# Minibinder design against a UBC core domain-containing protein

The target is a UBC core domain-containing protein from Amphimedon queenslandica.

Target sequence: MNKSDGKFGISGCPRGDNLFVWDVQLSDFDTKSLLYQDLEAYAKRRNRKPVIDIEMKFPKDYPMNPPFVRVLRPRFQFLTGHVTIGGSICMQMLTRSGWSPSNDIESILVQVRAEIMSDSNARLDLSSSGDYSESEARQAFERMVHRYGWNK

Starting binder sequence: KLSEAEIQKEVLRYIRRGNLSEEDAERFLRRLAREHGLSEQTVRAYMHLQRFARRFWKPDRRR

Computed backbone of the complex, before any changes:
Amino acid sequence: MNKSDGKFGISGCPRGDNLFVWDVQLSDFDTKSLLYQDLEAYAKRRNRKPVIDIEMKFPKDYPMNPPFVRVLRPRFQFLTGHVTIGGSICMQMLTRSGWSPSNDIESILVQVRAEIMSDSNARLDLSSSGDYSESEARQAFERMVHRYGWNK
Amino acid sequence: KLSEAEIQKEVLRYIRRGNLSEEDAERFLRRLAREHGLSEQTVRAYMHLQRFARRFWKPDRRR
């Protein structure tokens, strides 16, 4: 696959032997951005790659319902980068009301990366050492969907 | 009949072979469905996921 054809800064693989769960890495952010500076500090401090680790979980009836997309690590500062307090991705297209079965998986990832980059105030929370949990991601996502009426 | 985990391994093995057409993928998945009782919904999900995997993920072909 040609990684340069509109997929800059996105790579991943299925988790173990499970095609319904994908580990995705977002990279190649603007080196002049504050987010990139935070990623470099994160990488050095935690002995990790300067990437944002994403999980995509697909429902059994995909493509009828959207995948659940969340950041595993690093943590974002509160309400930046279109990432909920629990790490889930705050995009209407990833909700039942905004989902279209015609959405392409690669396009979803391109959009997620673009949404994070579009917030010039996006910053990481380097004071926390813990990864996001799926429980907190789902709780935060559900609250957001309810608050914005994205279940209707 | 294979378990869900074993079916996923078979699909991953198929993807790792590389250079396969969408028609080949559908034939493979339809055969797997017939042999192991997969629903049409499951086949459809695998069609989308294998397409994504083939375009996005570059597994080691030697496995």

All structures and all gains or losses in binding described here were computed, and none was checked by experiment.

## Step 1: A45L + F52W + K58W

The binder with A45L + F52W + K58W underperformed the starting design in silico by a wide margin and was dropped. On binder helix 3, L45 added target Y62 to alanine's contact with F20. W52 kept phenylalanine's target partners W22, I105, E106 and L109 and also reached M56. In the binder's tail loop, W58 gave up target K3 and only grazed C13. Meanwhile, binder Q8 lost its hydrogen bond to target N18. The added bulk may have disturbed the fit, but no single change can be blamed.

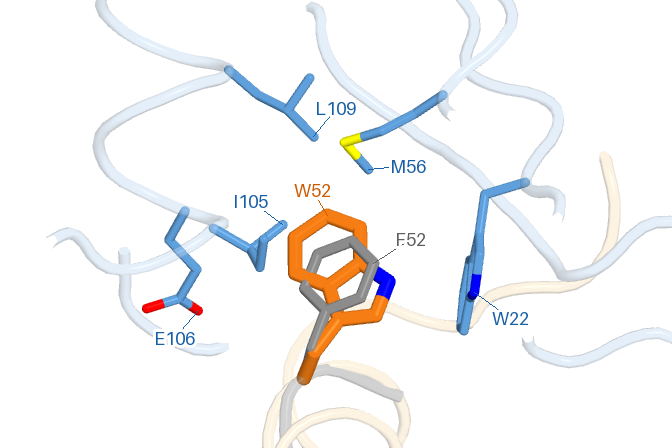
F52W beside target W22, M56, I105, E106 and L109, with the old side chain gray, the new one orange and target residues blue. These views use one predicted model apiece and draw its polar contacts as dashes; the discussion ignores those that don't recur across predictions.

## Step 2: L12M + F52E + K58P

L12M + F52E + K58P performed on a par with the starting design in silico and was not kept. M12, on helix 1, extended leucine's contacts to target P14, while P58 had no lasting partner. E52 lost target L109 and put a negative charge near D104, but hydrogen-bonded to the backbone of target I105. Binder R16 also formed a salt bridge with target D17, so gains and losses may have cancelled.

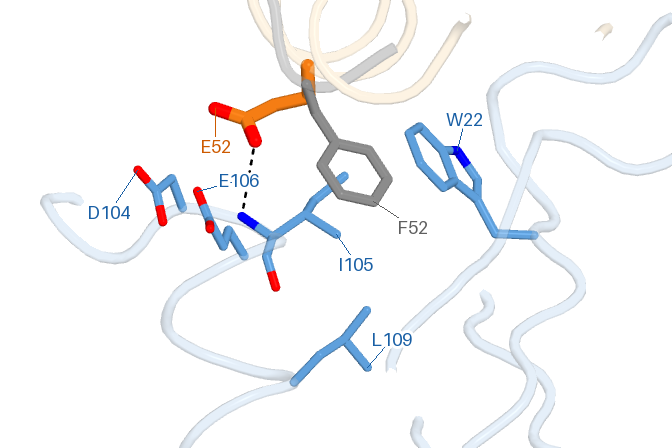
F52E with target W22, D104, I105, E106 and L109.

## Step 3: R55I

R55I made no appreciable difference in silico, and the starting design stayed. Isoleucine rested against target E106 as arginine had, suggesting that this helix 3 contact did not need a positive charge. Binder F56 gained a backbone hydrogen bond with target G12, while binder Q8 lost its bond to target N18.

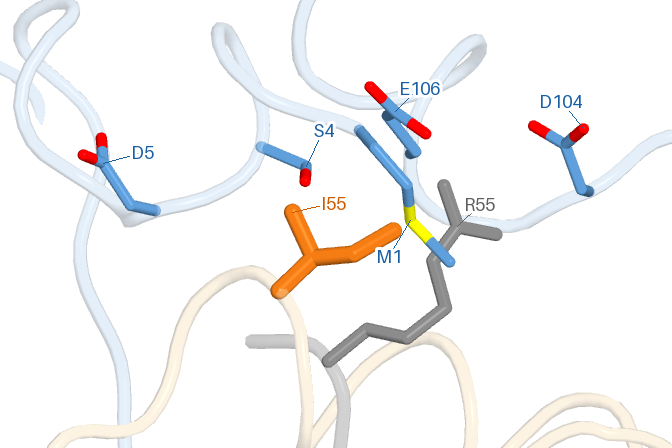
R55I with target M1, S4, D5, D104 and E106.

## Step 4: Q8N + V11L + R55F

In silico, Q8N + V11L + R55F matched the starting design and was set aside. The shorter N8 lost contact with target F20 and the hydrogen bond to N18, but kept the bond to the L19 backbone. L11 still touched target L19, and F55 still lay against target E106. The main partners were preserved, which may explain the level result.

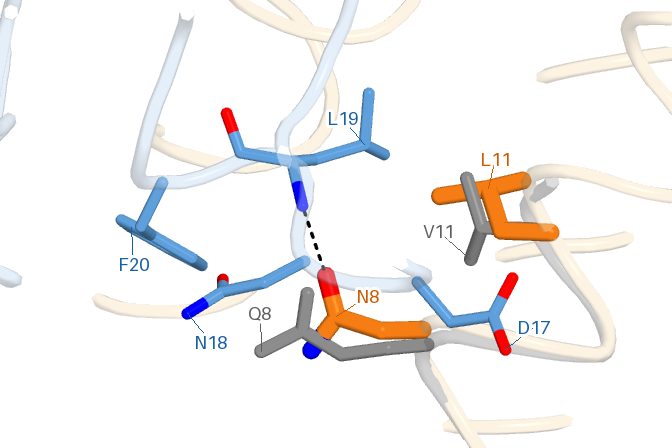
Q8N and V11L with target D17, N18, L19 and F20.

## Step 5: L49F

L49F outperformed the starting design in silico and became the best design so far. Leucine, on helix 3, had touched target L19, F20 and F58. Phenylalanine kept these and also reached W22, Y62 and I105, so its ring probably filled this largely aromatic, hydrophobic pocket more completely. Binder Q41 gained hydrogen bonds to the backbone of target K60 and Y62, although binder Q8 lost contact with target N18.

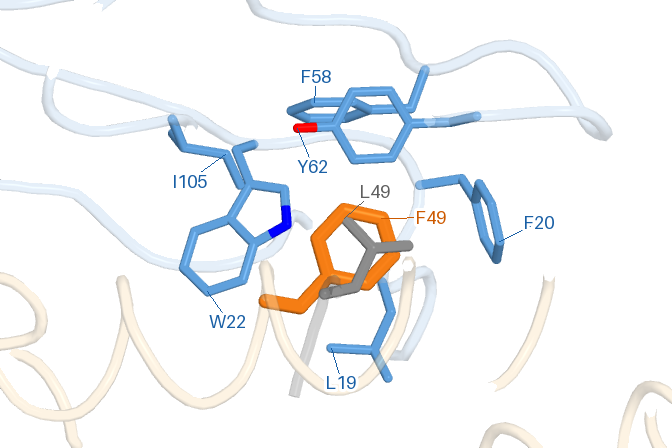
L49F with target L19, F20, W22, F58, Y62 and I105.

## Step 6: Y46I + F49L + D60S

Y46I + F49L + D60S came out level with the best design so far in silico and was not adopted. The binder shifted on the target. I46 touched target F20 where tyrosine had touched L19, and L49 lost target W22 and I105. Binder position 60 stayed free of lasting contacts. The contacts do not explain why undoing L49F cost nothing here, though the other changes or the shift may have compensated.

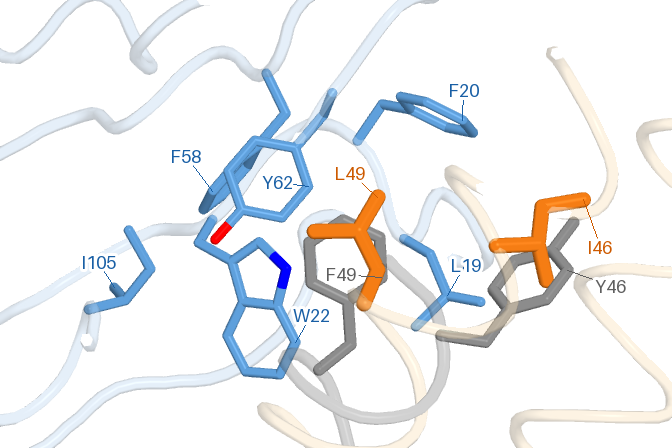
F49L and Y46I with target L19, F20, W22, F58, Y62 and I105.

## Step 7: Q8L + L12M + R16N

With Q8L + L12M + R16N, the binder severely underperformed the best design so far in silico and was discarded. It could not be placed reliably on the target, so its new contacts are unknown. Previously, binder Q8 had hydrogen-bonded to the target L19 backbone, L12 had lain against target D17 and L19, and R16 had brushed target G16 and D17. Leucine's side chain cannot make Q8's bond, a plausible cause, but these helix 1 changes were not separated.

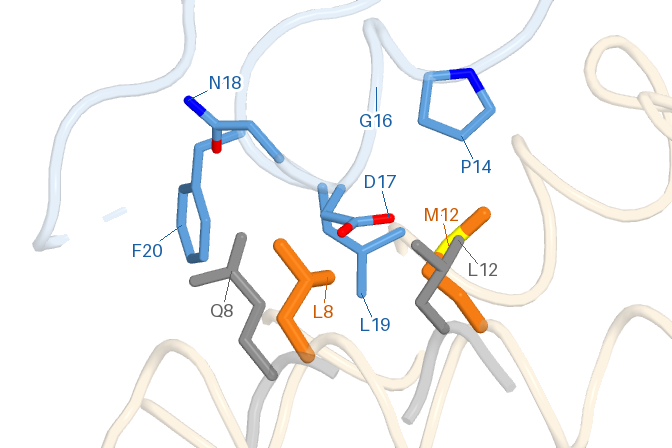
Q8L and L12M, laid onto the earlier design's pose, with target P14, G16, D17, N18, L19 and F20.

## Step 8: Q8H

Q8H neither outperformed nor underperformed the best design so far in silico, so Q8 stayed. Histidine preserved the hydrogen bond to the target L19 backbone and the contacts with L19 and F20, and also touched N18. Like asparagine in step 4, it can donate a hydrogen bond, which may be what this position needs.

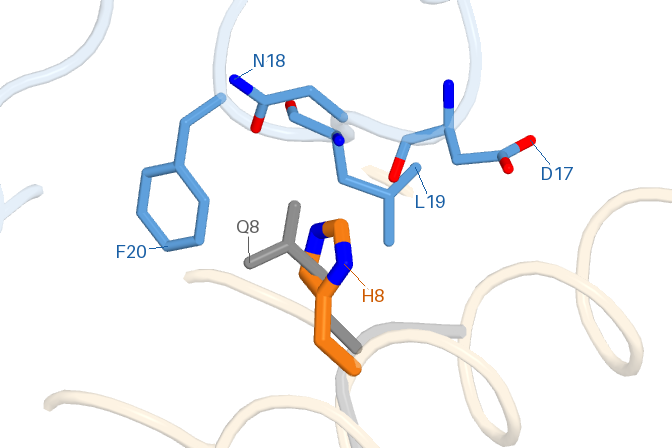
Q8H with target D17, N18, L19 and F20.

## Step 9: E4R + V11M + F56A

E4R + V11M + F56A underperformed the best design so far heavily in silico and was rejected. No dependable binding arrangement emerged. Beforehand, binder E4 had only skimmed target K60 and V11 had touched target L19. Binder F56, at the end of helix 3, had covered target F8, I10 and E106 and shared a backbone hydrogen bond with G12. Removing that ring is a likely contributor, though it was not tested alone.

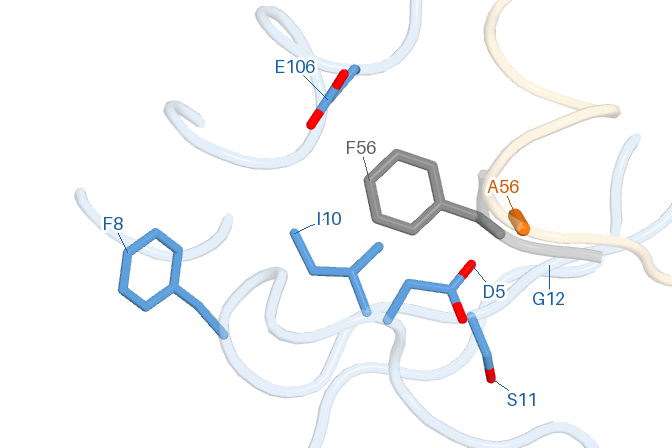
F56A with target D5, F8, I10, S11, G12 and E106.

## Step 10: R55K

R55K tied with the best design so far in silico and was not retained. In this background, arginine formed a salt bridge with target E106. Lysine kept the bridge and also lay against that glutamate, as suits an exchange between long, positively charged side chains.

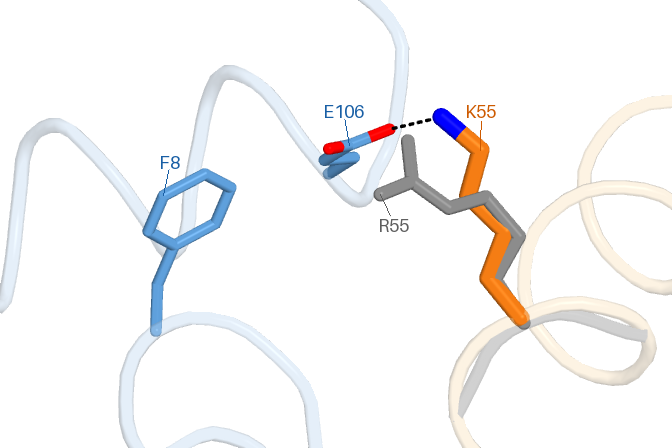
R55K with target F8 and E106.

## Step 11: Q8H + Q41V + F56Y

The combination Q8H + Q41V + F56Y outperformed the best design so far in silico and replaced it. H8 kept the bond to the target L19 backbone and added N18. V41, on helix 3, gave up glutamine's hydrogen bonds to the target K60 and Y62 backbone, but stayed against D61 and reached the nonpolar M64. Y56 retained target I10 and the G12 backbone bond, traded F8 for G6, and hydrogen-bonded to target E106, a natural partner for its hydroxyl. Binder W57 also gained target G12 and W22. Since Q8H alone had been neutral, the gain probably involved V41, Y56 or the combination.

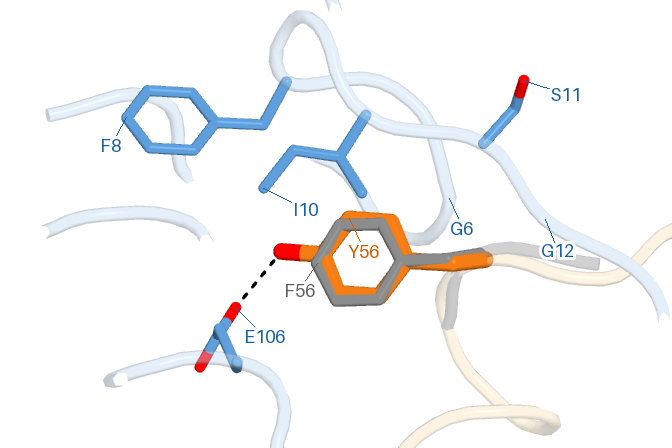
F56Y with target G6, F8, I10, S11, G12 and E106.

## Step 12: F52I

F52I left performance in silico about equal to that of the best design so far and was not taken forward. Isoleucine kept target W22 and I105, lost I10 and L109, and gained F58. Binder H48 picked up target I105, and binder R51 and R55 settled against target E106, perhaps making up for the smaller side chain.

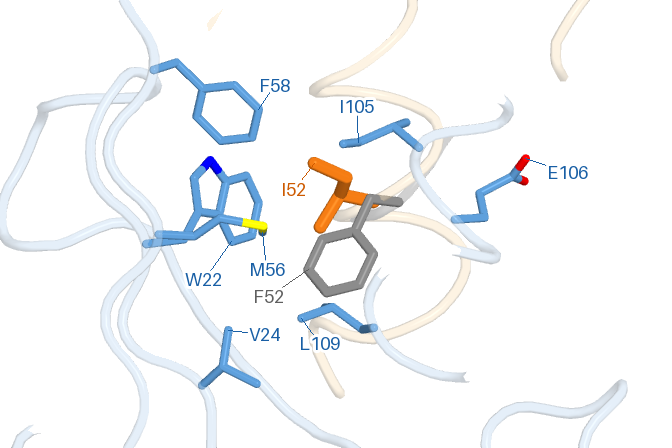
F52I with target W22, V24, M56, F58, I105, E106 and L109.

## Step 13: F52L

In silico, F52L was comparable to the best design so far, and F52 remained. Leucine also held target W22 and I105 while losing I10 and L109, and it reached target M56 and F58. Together with step 12, this suggests that the hydrophobic patch does not require an aromatic partner.

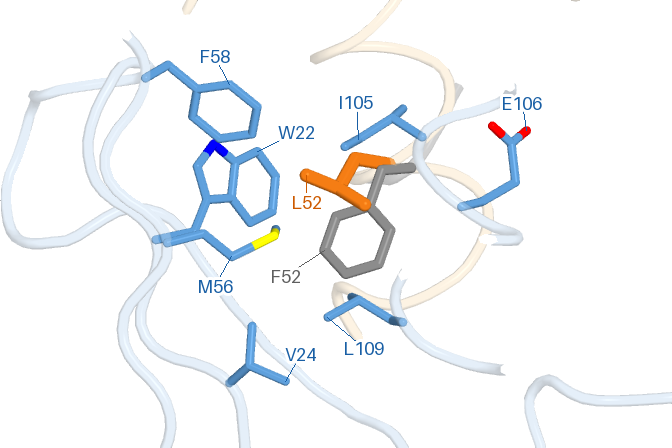
F52L with target W22, V24, M56, F58, I105, E106 and L109.

## Step 14: Y56L

Y56L underperformed the best design so far in silico, so tyrosine stayed. Leucine still touched target I10 and E106 and kept the backbone bond with G12, but lost target G6 and the hydrogen bond to E106. Binder F52 also lost target I10. Tyrosine therefore suited the model better than leucine, probably through its ring, its hydroxyl or both.

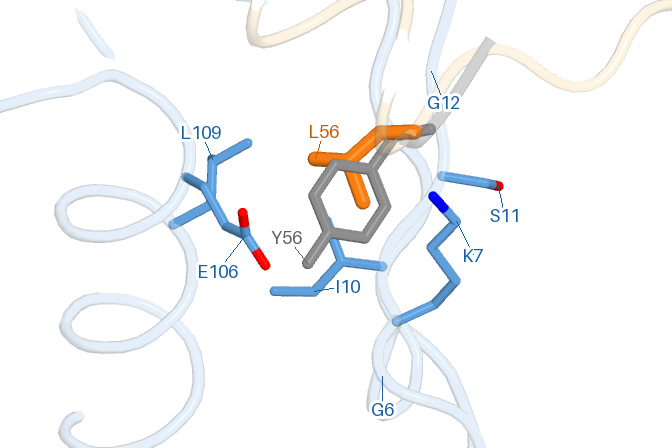
Y56L with target G6, K7, I10, S11, G12, E106 and L109.

## Step 15: V41I + A45G + F52Y

V41I + A45G + F52Y greatly underperformed the best design so far in silico and was abandoned. I41 kept valine's target partners D61 and M64. G45 lost alanine's close fit against target F20 and Y62, and glycine also tends to destabilize helices. Y52 brought a hydroxyl to a hydrophobic patch and lost target I10. Binder Y56 lost both target I10 and its backbone bond with G12. Either G45 or Y52 could have unsettled helix 3, but neither was isolated.

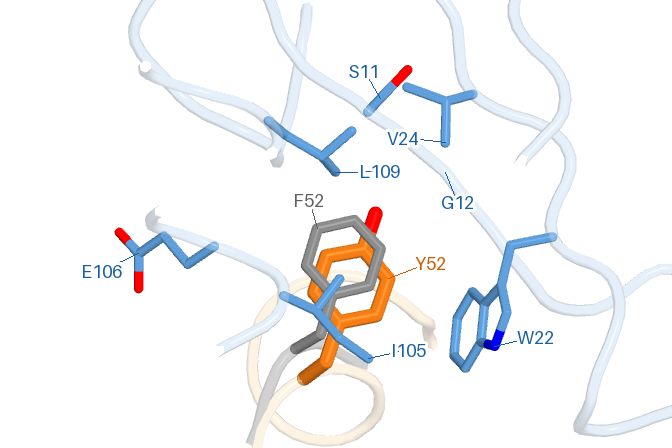
F52Y with target S11, G12, W22, V24, I105, E106 and L109.

## Step 16: R51K

R51K ran even with the best design so far in silico and was not kept. On helix 3, arginine had only lightly touched target D104, whereas lysine formed a salt bridge with it. Water competes with surface charge pairs, which may be why the bridge brought no predicted benefit.

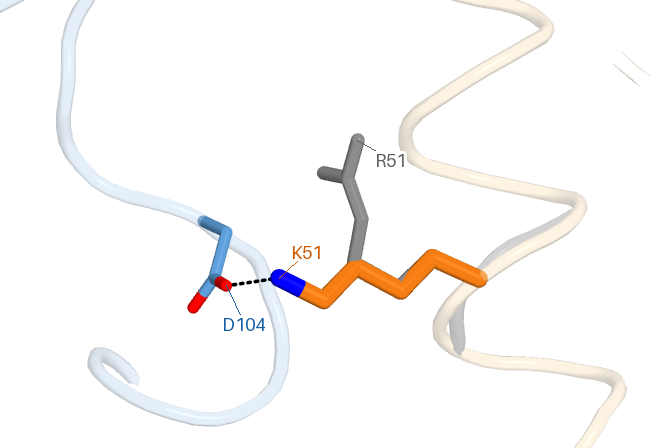
R51K with target D104.

## Step 17: A45S

With A45S, performance in silico was essentially unchanged from the best design so far, and alanine stayed. Serine lay against target F20 and Y62 just as alanine had. A small side chain seems to fit beside these rings, even with a hydroxyl.

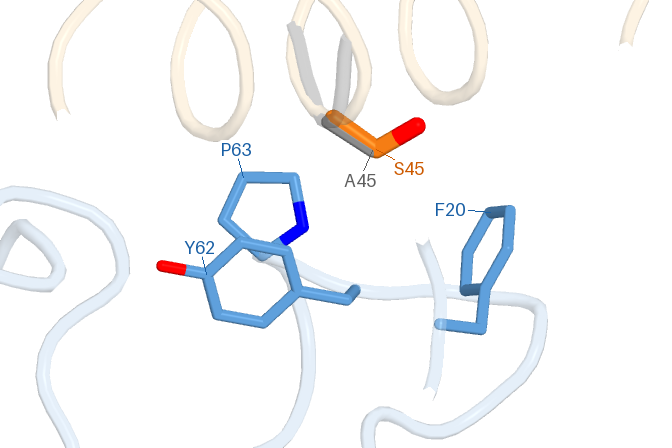
A45S with target F20, Y62 and P63.

## Final design

The best design overall came from step 11 and carried Q8H + Q41V + L49F + F56Y. It outperformed the starting design in silico, and its interface was modelled with confidence.

Final binder sequence: KLSEAEIHKEVLRYIRRGNLSEEDAERFLRRLAREHGLSEVTVRAYMHFQRFARRYWKPDRRR

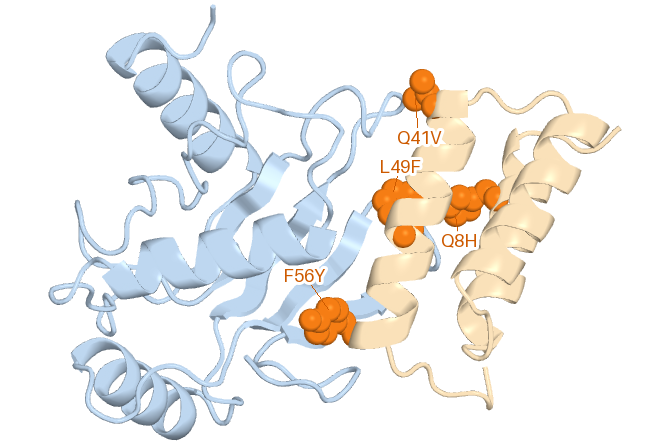
The whole final complex, with the target pale blue, the binder pale orange and the side chains that differ from the start as orange spheres.

## What the target wants from a binder

The predictions favor a hydrophobic helix 3 face over target L19, F20, W22, F58, Y62 and I105. Phenylalanine at binder position 49 gave the only gain from a single change, although leucine held level in another combination. Binder position 52 accepted phenylalanine, isoleucine or leucine, and even glutamate alongside other changes. Position 45 suited alanine or serine.

At the end of that helix, the predictions favor an aromatic residue at binder position 56. Tyrosine covered target I10 and hydrogen-bonded to E106, while its backbone paired with G12 and binder W57 lay over target C13, P14 and W22. Near the other end, binder V41 met target D61 and M64, though its own contribution was not isolated.

On helix 1, the predictions favor a hydrogen-bond donor at binder position 8 for the target L19 backbone, with binder V11, L12 and I15 around the L19 side chain. Changes at binder positions 51 and 55, facing target D104 and E106, mattered little.

The clearest change to avoid is leucine at binder position 56, which weakened predicted binding on its own. Leucine at 8, alanine at 56, leucine or glycine at 45, and tryptophan or tyrosine at 52 also deserve caution, though each appeared only in a combination with a large predicted loss.